Interviewer: The target is [ribosomal protein bS18]-alanine N-acetyltransferase, with this sequence: MIRQLSIADSAELQALEAQANSGIGLPHLRNALADANSQVIGYWQQEPLIGYAMVARLPFEAELQAIGVLPQEQGQRVGYKLLSEVVACARQWQSERLLLEVRVSNQRAIKLYRHYGFHEDGRRRNYYPAAQGGAGREDALLMSLLL

The starting design is a 94-residue minibinder: DEEDEQLAELIVRLWDAYLKRSEAFRERAKRMAEEADERGEEAPEDPFEIYEALEDRDLDEIDDEDLIIALIQLRRVFHSSPRRRRALLEVQRR

How does it sit on the target?

Designer: Binder helices 1 and 4 gather around the target loop carrying P59 and F60, using I11, W15, Y18, L71 and R75. Helix 5 lies across the neighboring strands, where the binder's R85, L88 and L89 meet target L58, and its R85 and R86 pair with target E63 and E101. All structures and binding outcomes here are computed, not measured.

Interviewer: Call the best design so far the reference. Which word fits the W15F mutant's predicted binding, stronger or weaker?

Designer: Stronger. The tryptophan in binder helix 1 spreads across target R57, L58, P59 and F60, while phenylalanine touches only P59 and F60. The smaller ring may fit this loop more comfortably, though the contacts alone don't explain the gain. Binder R93 also comes to rest against target D35. W15F joins the reference.

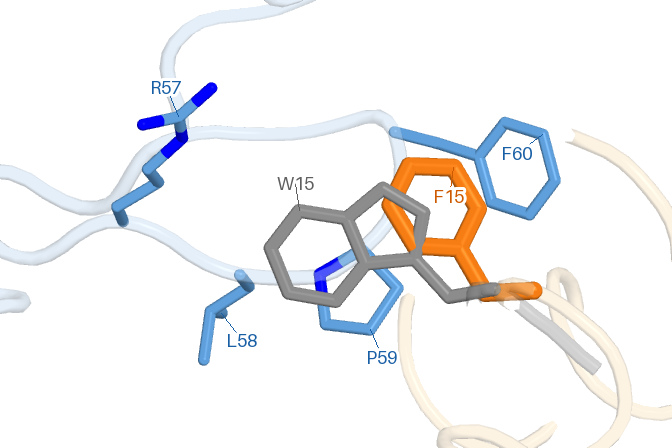
W15F beside target R57, L58, P59 and F60, with the old side chain in gray, the new one in orange and target residues in blue. Dashes in these pictures mark polar contacts in a single prediction; the text follows the consensus of the predictions, so the two can differ.

Interviewer: Should I expect I11F to boost binding?

Designer: Yes, a boost is predicted. In the current reference, this helix 1 isoleucine has no consistent contact with the target. Phenylalanine reaches both target P59 and F60. Aromatic rings sit well against proline and other rings, and the added reach probably lets this one cover more nonpolar surface. The reference now carries I11F and W15F.

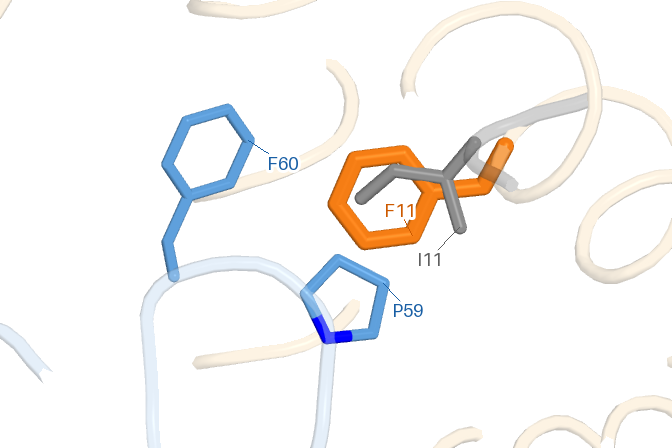
I11F with target P59 and F60.

Interviewer: If R85I were the only difference from the reference, would binding remain the same?

Designer: No, it is predicted to decrease. The helix 5 arginine does two jobs: its long stem lies against target L58 and L99, and its charged tip forms a salt bridge with target E63. Isoleucine only grazes L58 and E63, so it seems to give up both reach and charge pairing. R85 stays.

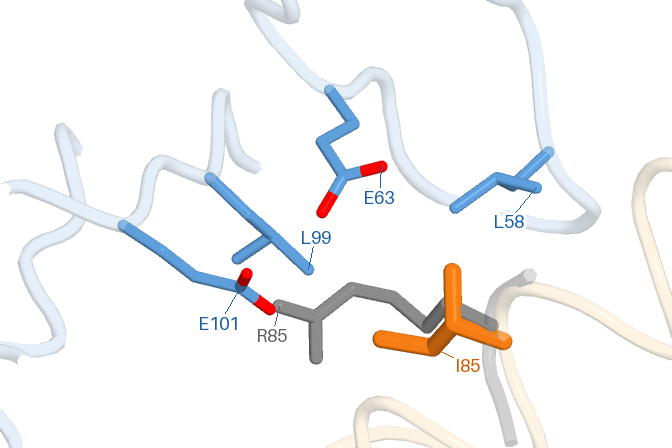
R85I with target L58, E63, L99 and E101.

Interviewer: Sort L71E into one of three bins: stronger binder, weaker binder, or no change.

Designer: Weaker binder, by prediction. Leucine in helix 4 rests against target F60, and so does the glutamate. The contact survives, but it now puts a charged group beside a nonpolar ring, which likely costs the glutamate some of its favorable contact with water. The reference keeps L71.

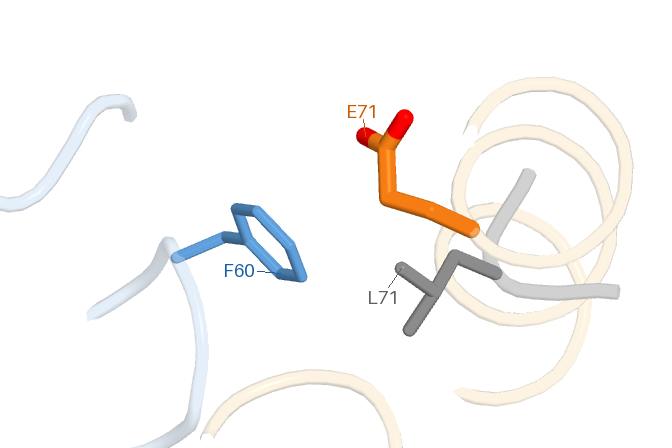
L71E with target F60.

Interviewer: Should F11M be avoided?

Designer: Not necessarily; it's predicted to be neutral. Methionine touches target P59 and F60 just as phenylalanine does, suggesting that a long nonpolar chain can stand in for the ring. Hydrogen bonds from binder H79 to target E61 and from the binder's S80 backbone to target R124 disappear without evident net cost. With no gain, F11 remains.

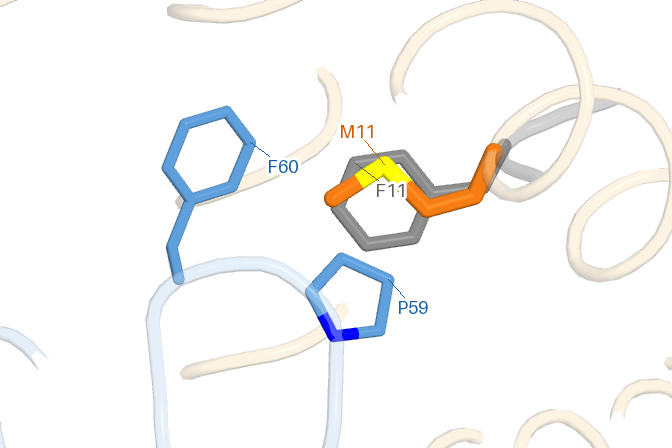
F11M with target P59 and F60.

Interviewer: Take F11Y and A53E together. Is predicted binding stronger or weaker?

Designer: Neither; about equal. Tyrosine keeps the contact with target P59, but in this mutant it loses the one with F60. Binder position 53, in helix 3, has no lasting contact with the target as either alanine or glutamate. The pair alone can't tell us what each change does, and neither is carried forward.

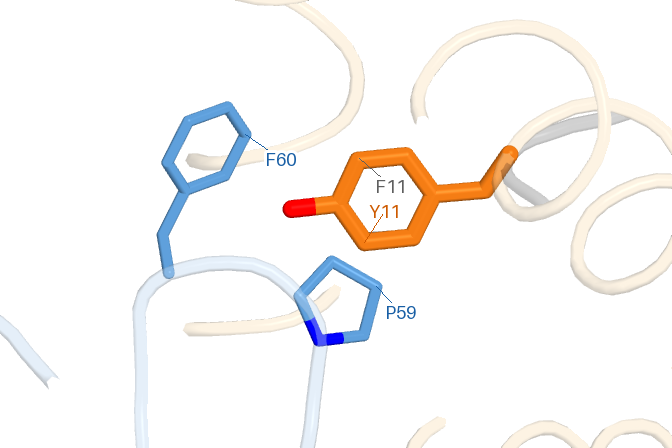
F11Y with target P59 and F60.

Interviewer: Would you expect a boost from S81N?

Designer: No, expect no change. This residue sits in the binder loop between helices 4 and 5, and both serine and asparagine only brush target R124. Nearby, binder R83 gains a contact with target Y127 but also approaches the like charge of target R137, effects that might offset each other. S81 stays.

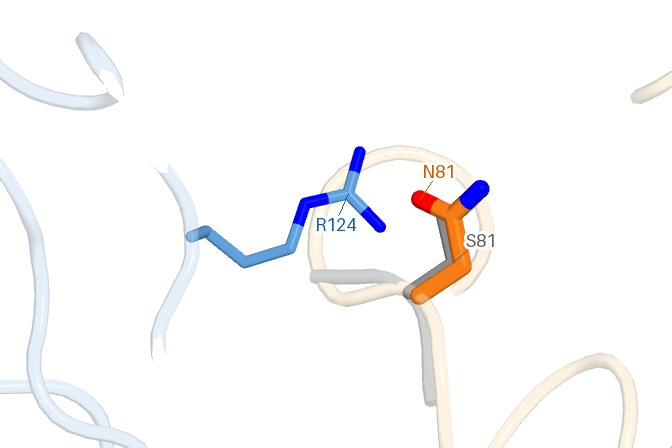
S81N with target R124.

Interviewer: With R86I as the only difference, would binding hold steady?

Designer: No, modelled binding falls. The helix 5 arginine forms a salt bridge with target E101, whereas isoleucine finds no steady partner. Binder H79 gains contacts with target L99 and D121 while losing its hydrogen bond to E61, and binder L89 meets target A56. These shifts apparently can't replace a long polar side chain at this acidic patch, so R86 stays.

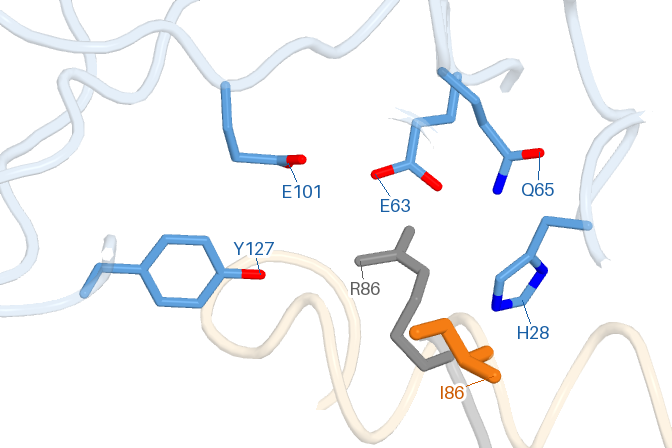
R86I with target H28, E63, Q65, E101 and Y127.

Interviewer: Where does H79Q belong: stronger binder, weaker binder, or no change?

Designer: No change is predicted. The helix 4 histidine hydrogen-bonds to target E61 and D121 and leans on target R97. Glutamine instead hydrogen-bonds to R97 and touches target L99, while binder R75 picks up a salt bridge with E61. That looks like an even trade of polar contacts, and the reference keeps H79.

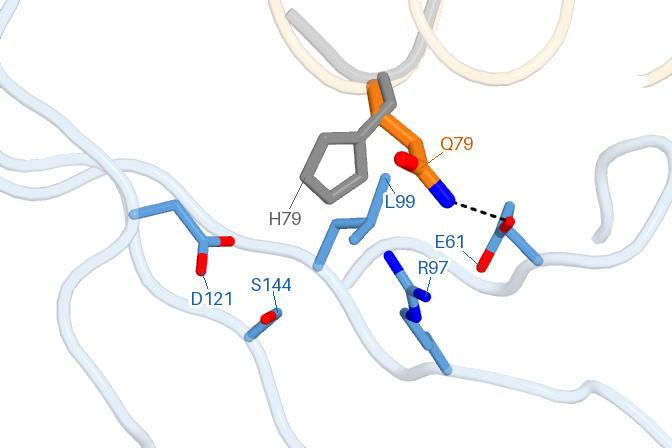
H79Q with target E61, R97, L99 and D121.

Interviewer: Is L88V a change to avoid?

Designer: Not necessarily; the prediction is neutral. Leucine and valine at this helix 5 position both lie against target L58 and P59. The shorter side chain evidently still supplies enough nonpolar surface, but it offers no advantage, so L88 remains.

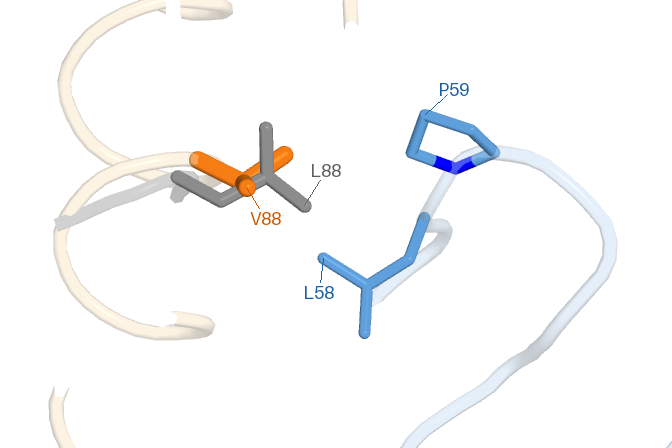
L88V with target L58 and P59.

Interviewer: Pick the word for F11Y on its own: stronger or weaker?

Designer: Neither; predicted binding is about equal. Here tyrosine meets both target P59 and F60, as phenylalanine does, so the added hydroxyl seems tolerated. Binder H79 loses its hydrogen bond to target D121, and binder P82 parts from target L142, with no clear penalty. The reference is unchanged.

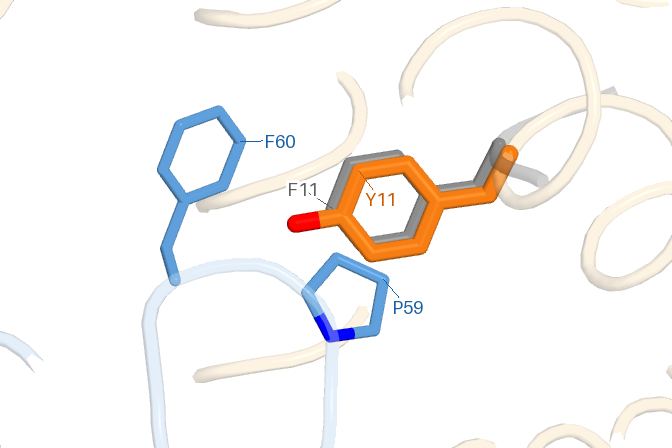
F11Y beside target P59 and F60.

Interviewer: Should I expect P82M to boost binding?

Designer: No, expect a decline. Proline nestles among target E101, R124, Y127 and L142, and methionine touches the same residues, so those contacts don't explain it. Proline's rigid ring may help set the backbone at the start of helix 5. In keeping with that, the mutant loses hydrogen bonds from binder H79 to target D121 and from the binder's S80 backbone to target R124. P82 stays.

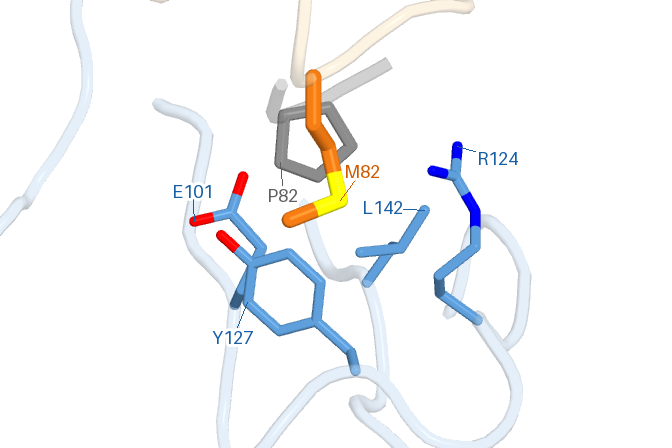
P82M with target E101, R124, Y127 and L142.

Interviewer: If L71R and L89A were the only differences from the reference, would binding remain the same?

Designer: No, it is expected to decrease. Arginine at binder position 71 keeps the contact with target F60 and adds a salt bridge with target E96. In helix 5, alanine scarcely reaches target L58, which L89 rests against. Other contacts appear, including binder L14 with target F60, yet they don't rescue the mutant. Losing leucine's nonpolar fit at either site could be responsible, but the changes aren't separated. Both leucines stay.

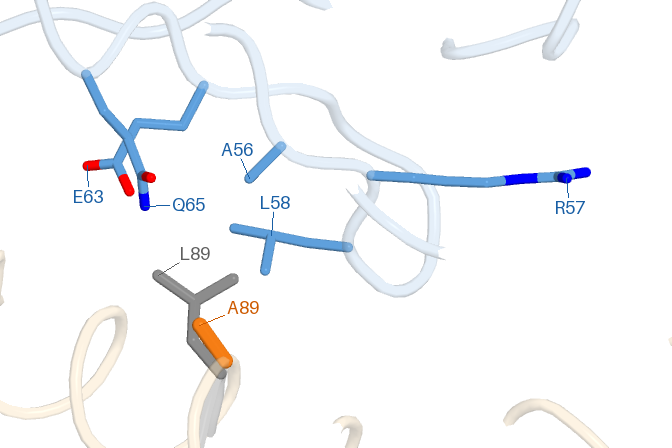
L89A with target A56, R57, L58, E63 and Q65.

Interviewer: Which bin takes H79E: stronger binder, weaker binder, or no change?

Designer: Weaker binder, as computed. Glutamate forms a salt bridge with target R97, and binder R75 gains one with target E61, but histidine's hydrogen bonds to target E61 and D121 are gone. Glutamine also gives those up without harm, so the likelier problem is a negative charge near those acidic residues. The change is dropped.

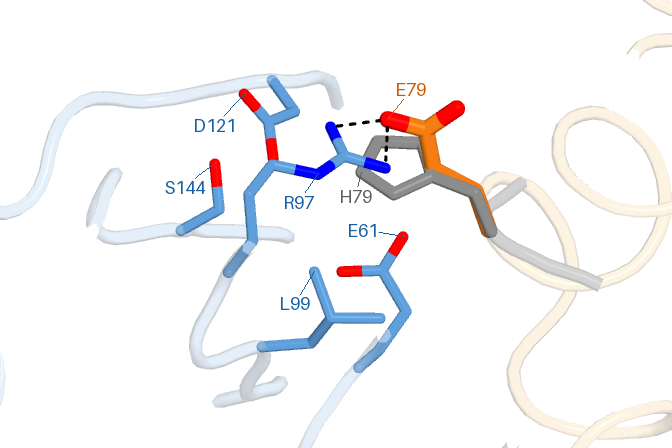
H79E with target E61, R97, L99 and D121.

Interviewer: Should the combination of V12L and H79R be avoided?

Designer: No, it boosts predicted binding. In helix 1, V12 has no stable contact, while leucine reaches target P59, which binder L88 stops touching. Arginine at 79 trades histidine's hydrogen bonds for a salt bridge with target E61 and lies along target E61, R97 and L99, despite R97's like charge. Either the new nonpolar contact or the charge pairing could drive the gain, or both. The two changes enter the reference together.

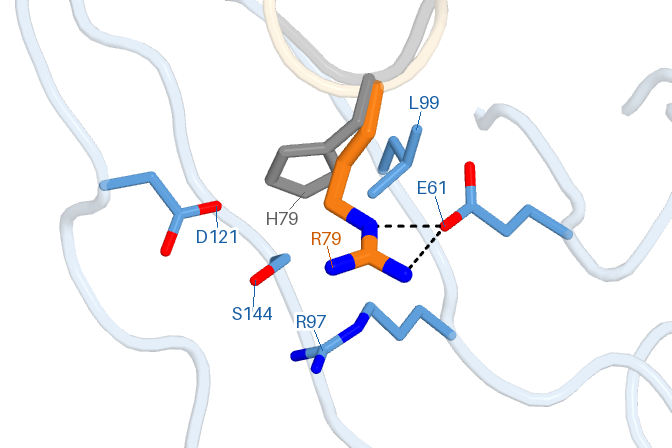
H79R with target E61, R97, L99 and D121.

Interviewer: And the F11V mutant's binding, stronger or weaker?

Designer: Weaker, in the prediction. Valine loses phenylalanine's hold on target P59 and F60. Binder L88 returns to P59, while binder R79 no longer fits closely against target E61. Valine, like isoleucine, branches near the backbone and probably lacks the reach that phenylalanine, methionine and tyrosine share. F11 stays.

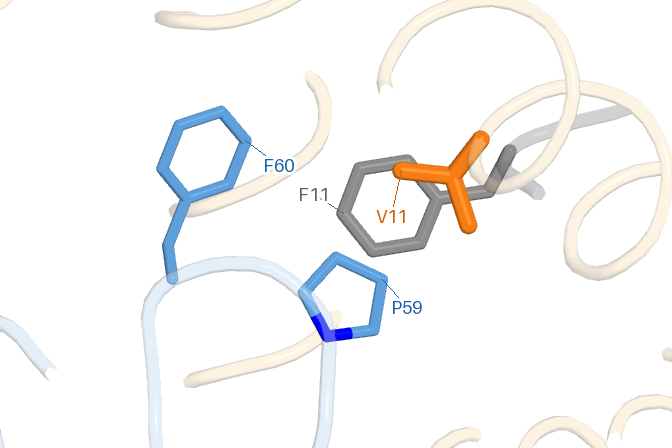
F11V with target P59 and F60.

Interviewer: Which design comes out best overall?

Designer: The one carrying I11F, V12L, W15F and H79R. It is predicted to bind far better than the start, with a confidently modelled interface. Its sequence is: DEEDEQLAELFLRLFDAYLKRSEAFRERAKRMAEEADERGEEAPEDPFEIYEALEDRDLDEIDDEDLIIALIQLRRVFRSSPRRRRALLEVQRR

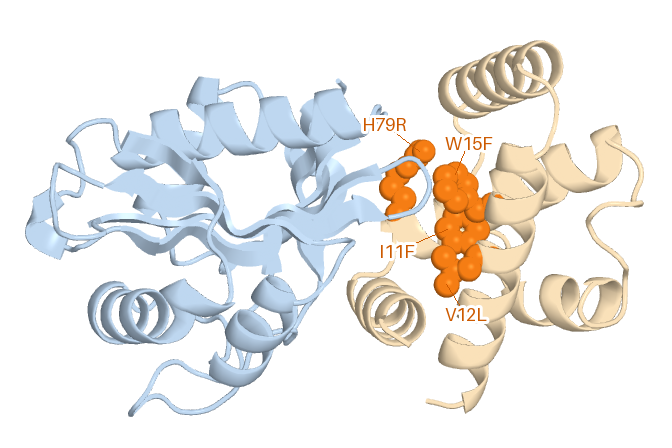
The final complex, with the target in pale blue, the binder in pale orange and side chains that differ from the start as orange spheres.

Interviewer: So what does this target want from a binder?

Designer: The predictions favor nonpolar cover for target P59 and F60. On the binder, that means a long or aromatic side chain at 11, phenylalanine over tryptophan at 15, and leucine at 71. Binder L88 and L89 cover target L58, with valine tolerated at 88. Leucine at 12 and arginine at 79 are favored as a pair.

Along the target's strands, they favor binder proline at 82 and arginines at 85 and 86. In the final design, R85 bridges to target E63 and E101, while R86 hydrogen-bonds to target Y127. They argue against short branched side chains at 11, 85 and 86, glutamate at 71 or 79, methionine at 82, and L71R combined with L89A.